An isoleucine in a loop of the target, a bactofilin family protein from Phascolarctobacterium faecium, offered a greasy side chain for a binder to gather around. The binder was an 82-residue minibinder. All structures and binding outcomes here were computed, with nothing measured in the lab.

Target sequence: TMFGKNKKDVVAVSTLPLEEFEFLLGRNSILCGNLQTKGASRIDGHFKGIIVSENDVLIGPNGVIEANIFGENVTVAGNVTGNIVARGTLEILASGVLNGDIKAGSLVVEPGAVLRGNIGGIEGIENPELSQAGVSE

Starting binder: GPPPKRVKVKLTPEMYGYPAQMVVDGSDAYLVLLNKDNNVMIFDSDGRKIAERVMSADEVIEWFRERGIDVDEDAIRDLYSR

Predicted structure:
């Protein structure tokens, strides 16, 4: 038992739901599938499929994403192949590379950011079951 | 070092449906859109169209160079090959 009294209560040092990310994919991790979240997501690893979030999505500088991404504010510091719809702001940081189409309320970029694709003509995320779905979960 | 400057780029419906290439120069950003027949539109970060005419890839590159704006020449040529 027990170093702990109520072992589950003691082991849980913190619950990190709202100040940080609801979903985190670590740098050396690979995930294929459909991600649906209400909270923020951070992807530092390799993700293939579809990401649909009601909140912010952050692609870290080591992230390699092959997905359509739908989110509130989307930040790209890594490599994304796929289409992005940001209901608010799409931010592409200096290390960010985006190959695909975008639709966003606003676009914020840093020097070094790369965007290759069409603006506003996206049908992929509005039809997520098209060719970008990856494997089933 | 200090954080890189961030450039807000306004997107407008006029930009929709065209292949686009972003050009980012230190403190500002531009969107280069290629319409049919090599009619190029160039928008500044405020969403204002600051050029619209028929230009080859080399002419677009020179357009930026004449204004002292660093441009990735391969990226502009790639826009024309899409």
């Amino acid at each position: 038992t027990m170093f702990g009294k109520n072992k589950k209560d003691v082991v849980a040092v913190s619950t990190l739901p709202l100040e940080e990310f609801e979903f985190l994919l670590g740098r050396n991790s690979i995930l294929c599938g459909n991600l649906q979240t209400k909270g923020a997501s951070r992807i530092d690893g390799h993700f293939k499929g579809i990401i649909v979030s009601e909140n912010d999505v952050l692609i870290g500088p080591n992230g390699v994403i092959e997905a359509n991404i739908f989110g509130e504010n989307v930040t790209v510091a890594g490599n994304v192949t796929g289409n992005i719809v940001a209901r608010g702001t799409l931010e592409i940081l200096a290390s960010g590379v985006l190959n695909g189409d975008i639709k966003a309320g606003s676009l914020v970029v840093e020097p070094g950011a790369v965007l290759r694709g069409n603006i506003g003509g996206i049908e992929g995320i509005e039809n997520p079951e098209l060719s970008q779905a990856g494997v089933s979960e | 070092g200090p954080p890189p400057k961030r450039v807000k780029v306004k997107l407008t419906p006029e930009m929709y449906g065209y292949p686009a290439q972003m050009v980012v120069d230190g403190s500002d950003a531009y969107l280069v859109l290629l319409n049919k027949d090599n009619n190029v539109m160039i928008f500044d970060s405020d969403g204002r169209k600051i050029a619209e005419r028929v230009m080859s890839a080399d002419e677009v590159i020179e357009w930026f160079r004449e204004r002292g704006i660093d441009v990735d020449e391969d990226a502009i040529r790639d826009l024309y090959s899409r």

That isoleucine was I119, and the binder's L11, Y16, A20 and L31 all lay against it. Nearby, the binder's first strand paired with a target strand, V7 and V9 making backbone hydrogen bonds to V109 and L107. The starting design served as the current lead.

In round 1, L11K+L31M+R82E was evaluated for binding, and the predicted effect was unfavorable. The binder's loop residue L11 had nestled against the target's A104, L107 and I119, while L31, on the third strand, met I119 and the terminal R82 met R116. The variant had no reliable placement. Burying a charged lysine among hydrocarbons is a plausible cause, though the other edits may have contributed.

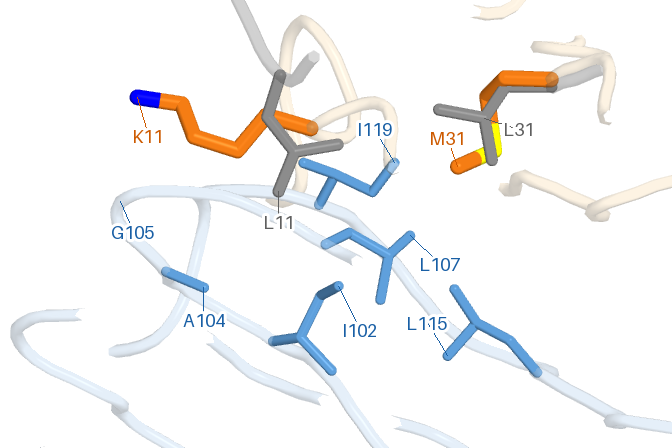
L11K+L31M laid onto the earlier pose near target L107 and I119, with old side chains gray, new ones orange and target residues blue. Only one of the repeated predictions is pictured each time, with dashes for its possible hydrogen bonds; a bond that most other predictions lack is treated as absent in the text.

Upon L11G+Y16W in round 2, the modelled complex formed less readily, and its arrangement became uncertain. Glycine removed the side chain at 11, while tryptophan enlarged a binder loop residue that had covered the target's I119 and G120. Either could have spoiled the packing.

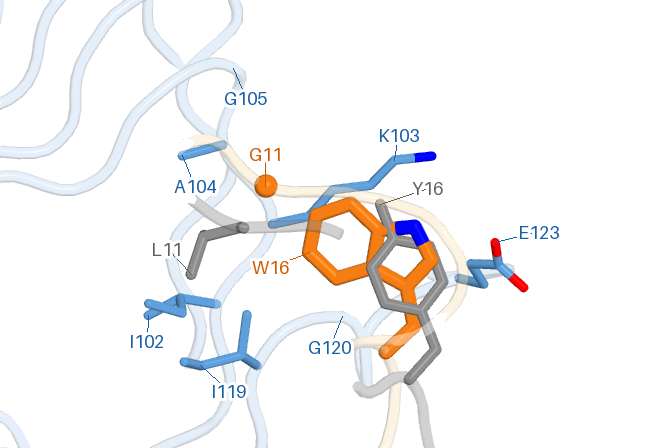
L11G+Y16W beside target A104, I119 and G120.

Round 3's L11F+L31N was predicted to be unfavorable for binding. Both leucines had touched the target's I119, and without them no convincing pose emerged. Phenylalanine may have been too bulky, or asparagine too polar.

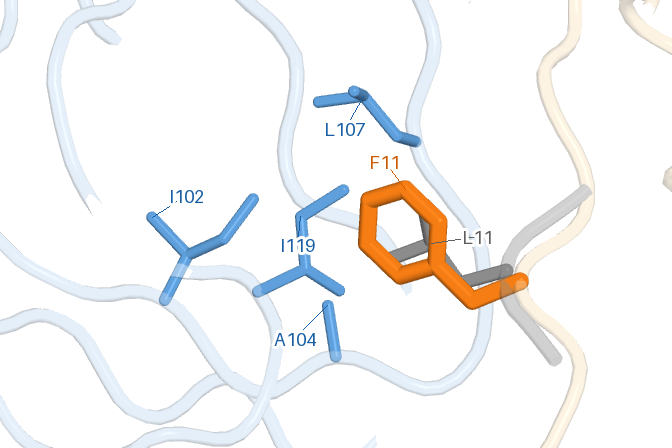
L11F beside target A104, L107 and I119.

In round 4, the M22F+L31M+R82E variant's affinity was estimated to be lower than the current lead's. M22, on the binder's second strand, had lain across the target's V109, A113, V114 and L115. A rigid ring might fit there less easily than flexible methionine, but the variant could not be placed reliably, and its other edits were shared with round 1.

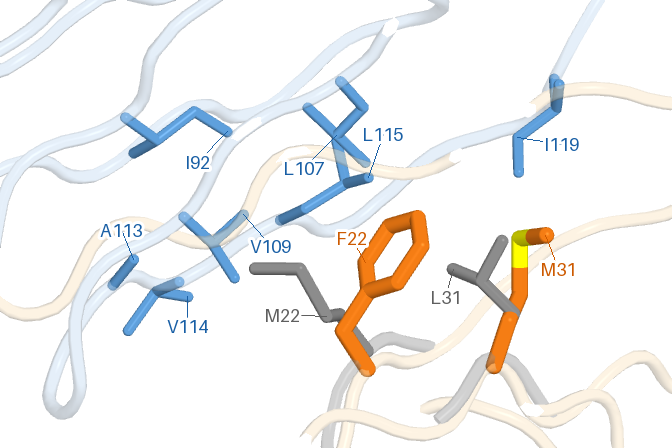
M22F+L31M laid onto the earlier pose near target V109, L115 and I119.

R6E+L11M+A29V, in round 5, was expected to lower affinity. The binder's loop residue R6 had formed a salt bridge with the target's E91 and leaned on V108 and E110, so glutamate there would probably be repelled. L11M also reshaped a hydrophobic contact, while A29, on the third strand, had only grazed the target's V109. No dependable pose remained to separate these effects.

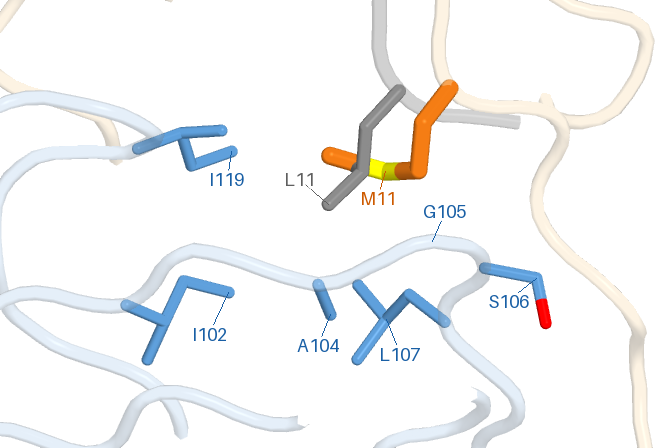
L11M beside target A104, L107 and I119.

Round 6's Y18R+M22Y was predicted to reduce affinity relative to the current lead, leaving the docking unresolved. The binder's loop residue Y18 had merely brushed target residues G117 to I119. Suspicion therefore fell more on the ring at 22, as in round 4, although neither round isolated it.

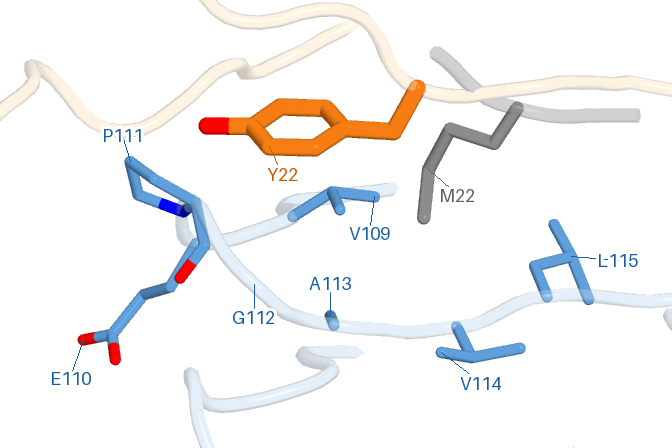
M22Y beside target V109, P111 and L115.

For R6Y+D78M in round 7, the computed verdict was unfavorable, again without a trustworthy pose. D78, in the binder's second helix, had scarcely reached the target's R116. The likelier loss was at 6, where tyrosine could not supply a positive charge for E91.

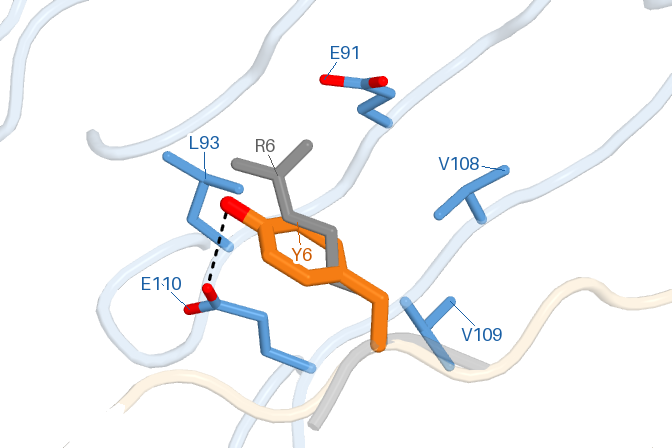
R6Y beside target E91, V108 and E110.

With R6L+L31D in round 8, the complex was predicted to form less readily and had no settled geometry. Leucine could not keep the salt bridge to the target's E91, and aspartate put a charge where L31 had met I119. Both were plausible liabilities.

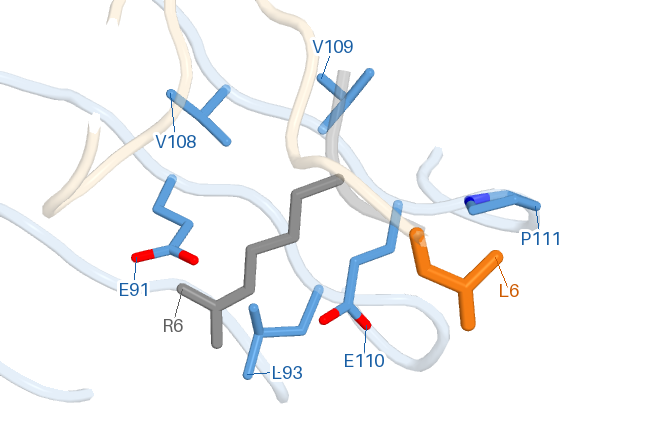
R6L laid onto the earlier pose near target E91, V108 and E110.

Round 9's K8L+D78S was computed to be neutral for binding. K8, on the binder's first strand, had rested on the target's V108, whereas leucine only skimmed S106, L107 and V108. S78 made no lasting contact. Neither original side chain appeared essential, and the current lead stayed.

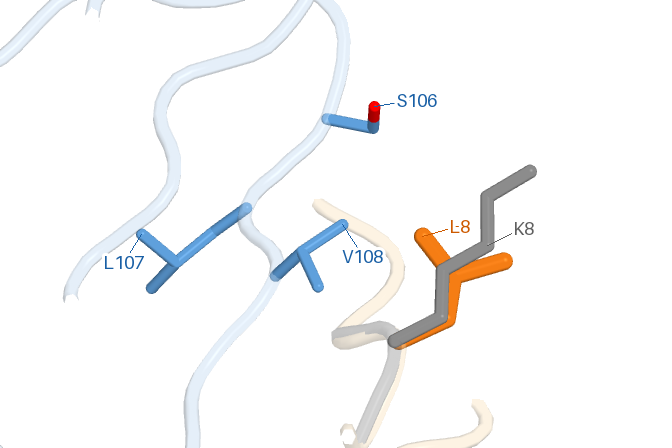
K8L beside target S106, L107 and V108.

In round 10, affinity for L11V+Y16K+R82V was estimated to fall below the current lead's, with no credible pose. Valine shortened the binder's reach toward the target's A104, L107 and I119, lysine replaced the ring over I119 and G120, and R82's contact with R116 was also altered. Thinner cover on I119 was one possible explanation.

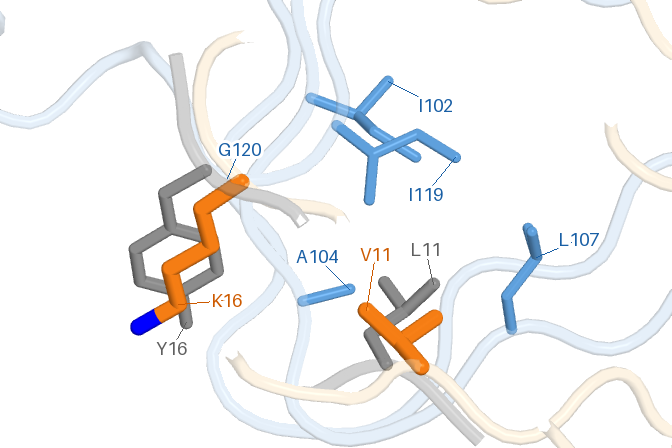
L11V+Y16K beside target L107, I119 and G120.

Round 11's R6K+A20I was expected to leave affinity about intact. Lysine kept the salt bridge to the target's E91 and the packing on V108 and E110, suggesting that charge mattered more than arginine's shape. On the second strand, I20 retained alanine's backbone bond to the target's G117 and extended its packing from I119 to G117 and N118. The binder's D78 gained a salt bridge to R116, while L31 left I119. These edits were not carried forward.

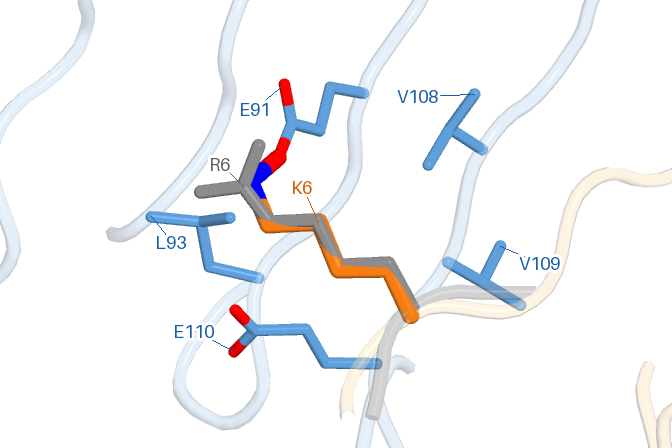
R6K beside target E91, V108 and E110.

In round 12, R6N+L11I+Q21L was predicted to reduce affinity, and the binder found no firm position. Asparagine removed the charge facing the target's E91, and isoleucine moved the branch point of the side chain at 11. Q21, on the second strand, had been only lightly in touch with the target's L115 and R116, making it a weaker suspect.

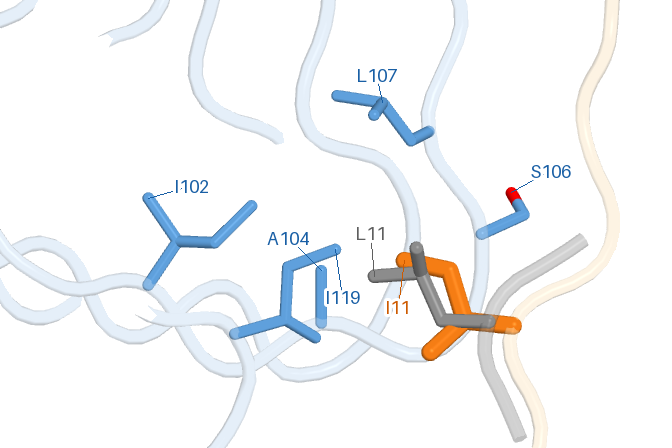
L11I beside target A104, L107 and I119.

A20E+R48E was evaluated in round 13, and the prediction was strongly favorable. Neither glutamate held a steady target contact: A20's links to G117 and I119 vanished, and the loop residue R48 had had none to lose. Instead, the pose shifted. The binder's L11 gained a backbone hydrogen bond to G105, and Q21 settled on L115 and bonded to G117's backbone. Meanwhile the binder's G17 and L31 lost their holds on I119, and M22 left V109. The new fit may account for the gain, but the contacts did not show which edit drove it. This variant became the current lead.

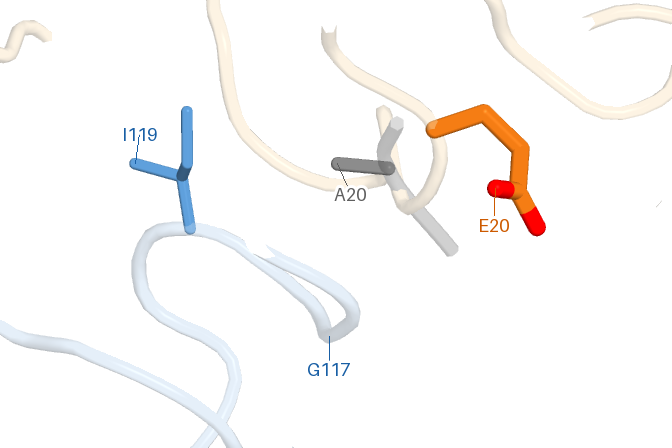
A20E beside target G117 and I119.

Upon V7F+Q21F+R82D in round 14, the modelled complex formed far less readily, with no reliable pose. A ring at 7 may have disturbed the strand pairing with the target's V109, and F21 could not reproduce glutamine's side-chain bond to G117. Aspartate removed the like-charge pairing of the binder's R82 with the target's R116, but any benefit was hidden.

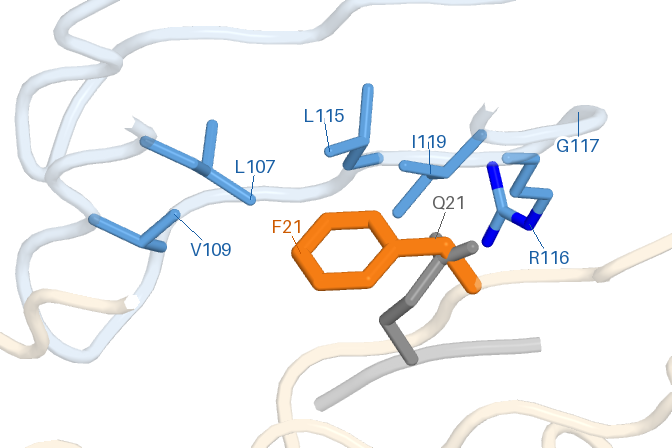
Q21F beside target L115, R116 and G117.

Round 15's K5W+Y18S was predicted to be strongly unfavorable for binding, and the pose became doubtful. The binder's loop residue K5 had leaned on the target's P111, while Y18 had no persistent contact. Tryptophan might have crowded P111, but these contacts did not explain so large a drop.

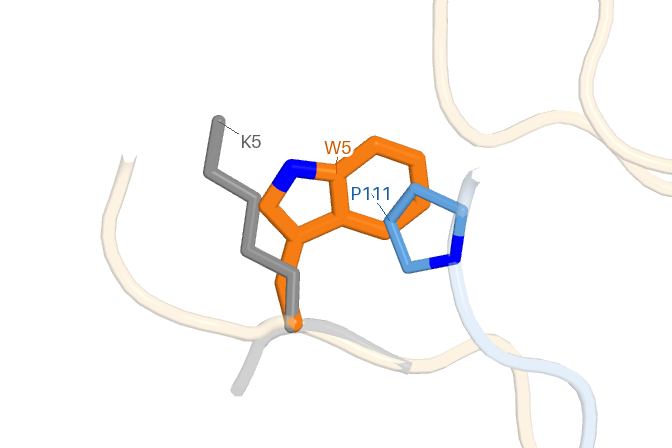
K5W beside target P111.

In round 16, the K8R+P19K+E20P variant's affinity was estimated to be higher than the current lead's. R8 kept the packing on the target's V108, and K19, on the second strand, brushed G117 and N118 as proline had. P20 lay against L115, where glutamate had held nothing. The binder's G17 and Y18 gained backbone bonds to I119, and P4 met P111, although Q21 lost its contacts and V9 stopped packing on L107. Proline may have helped by adding a nonpolar contact and constraining the backbone, but no edit was tested alone. All three were kept.

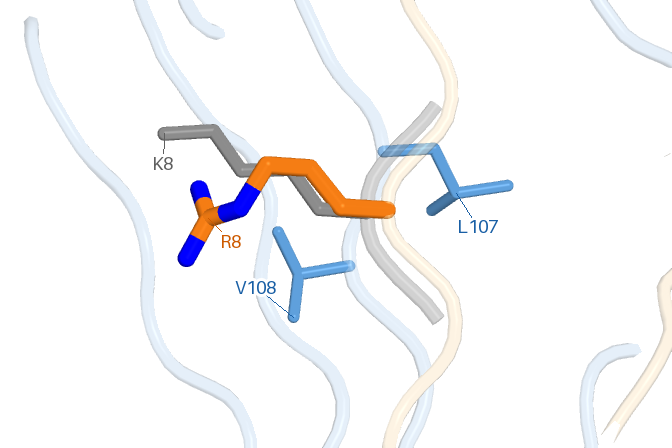
K8R beside target L107 and V108.

This was the best design overall, predicted to bind far better than the start, with a confidently modelled interface. It carried K8R+P19K+A20P+R48E.

Final binder: GPPPKRVRVKLTPEMYGYKPQMVVDGSDAYLVLLNKDNNVMIFDSDGEKIAERVMSADEVIEWFRERGIDVDEDAIRDLYSR

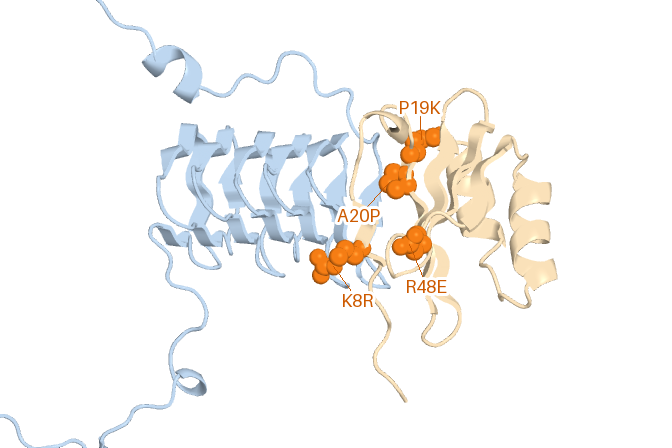
The final complex, with the target pale blue, the binder pale orange and side chains that differ from the start as orange spheres.

The predictions favor a binder that grips this target's backbone: V7 paired with V109, V9 with L107, L11 with G105, and G17 and Y18 with I119. They also favor hydrophobic cover around the target's I119, supplied in the final design by L11, M15, Y16 and L33. Leucine at 11 and tyrosine at 16 look worth keeping, since every replacement fared worse, though always alongside other edits.

Position 6 appears to need arginine or lysine for the target's E91. Methionine at 22 suits the stretch from V109 to P111, with P4 and V24 also meeting P111, and proline at 20 suits L115. Position 8 looks tolerant, and D78's salt bridge to R116 may be optional. On this evidence, avoid neutral or acidic residues at 6 and aromatic rings at 22, and be wary of bulky rings at 5, 7 and 21, each tried only once and in combination.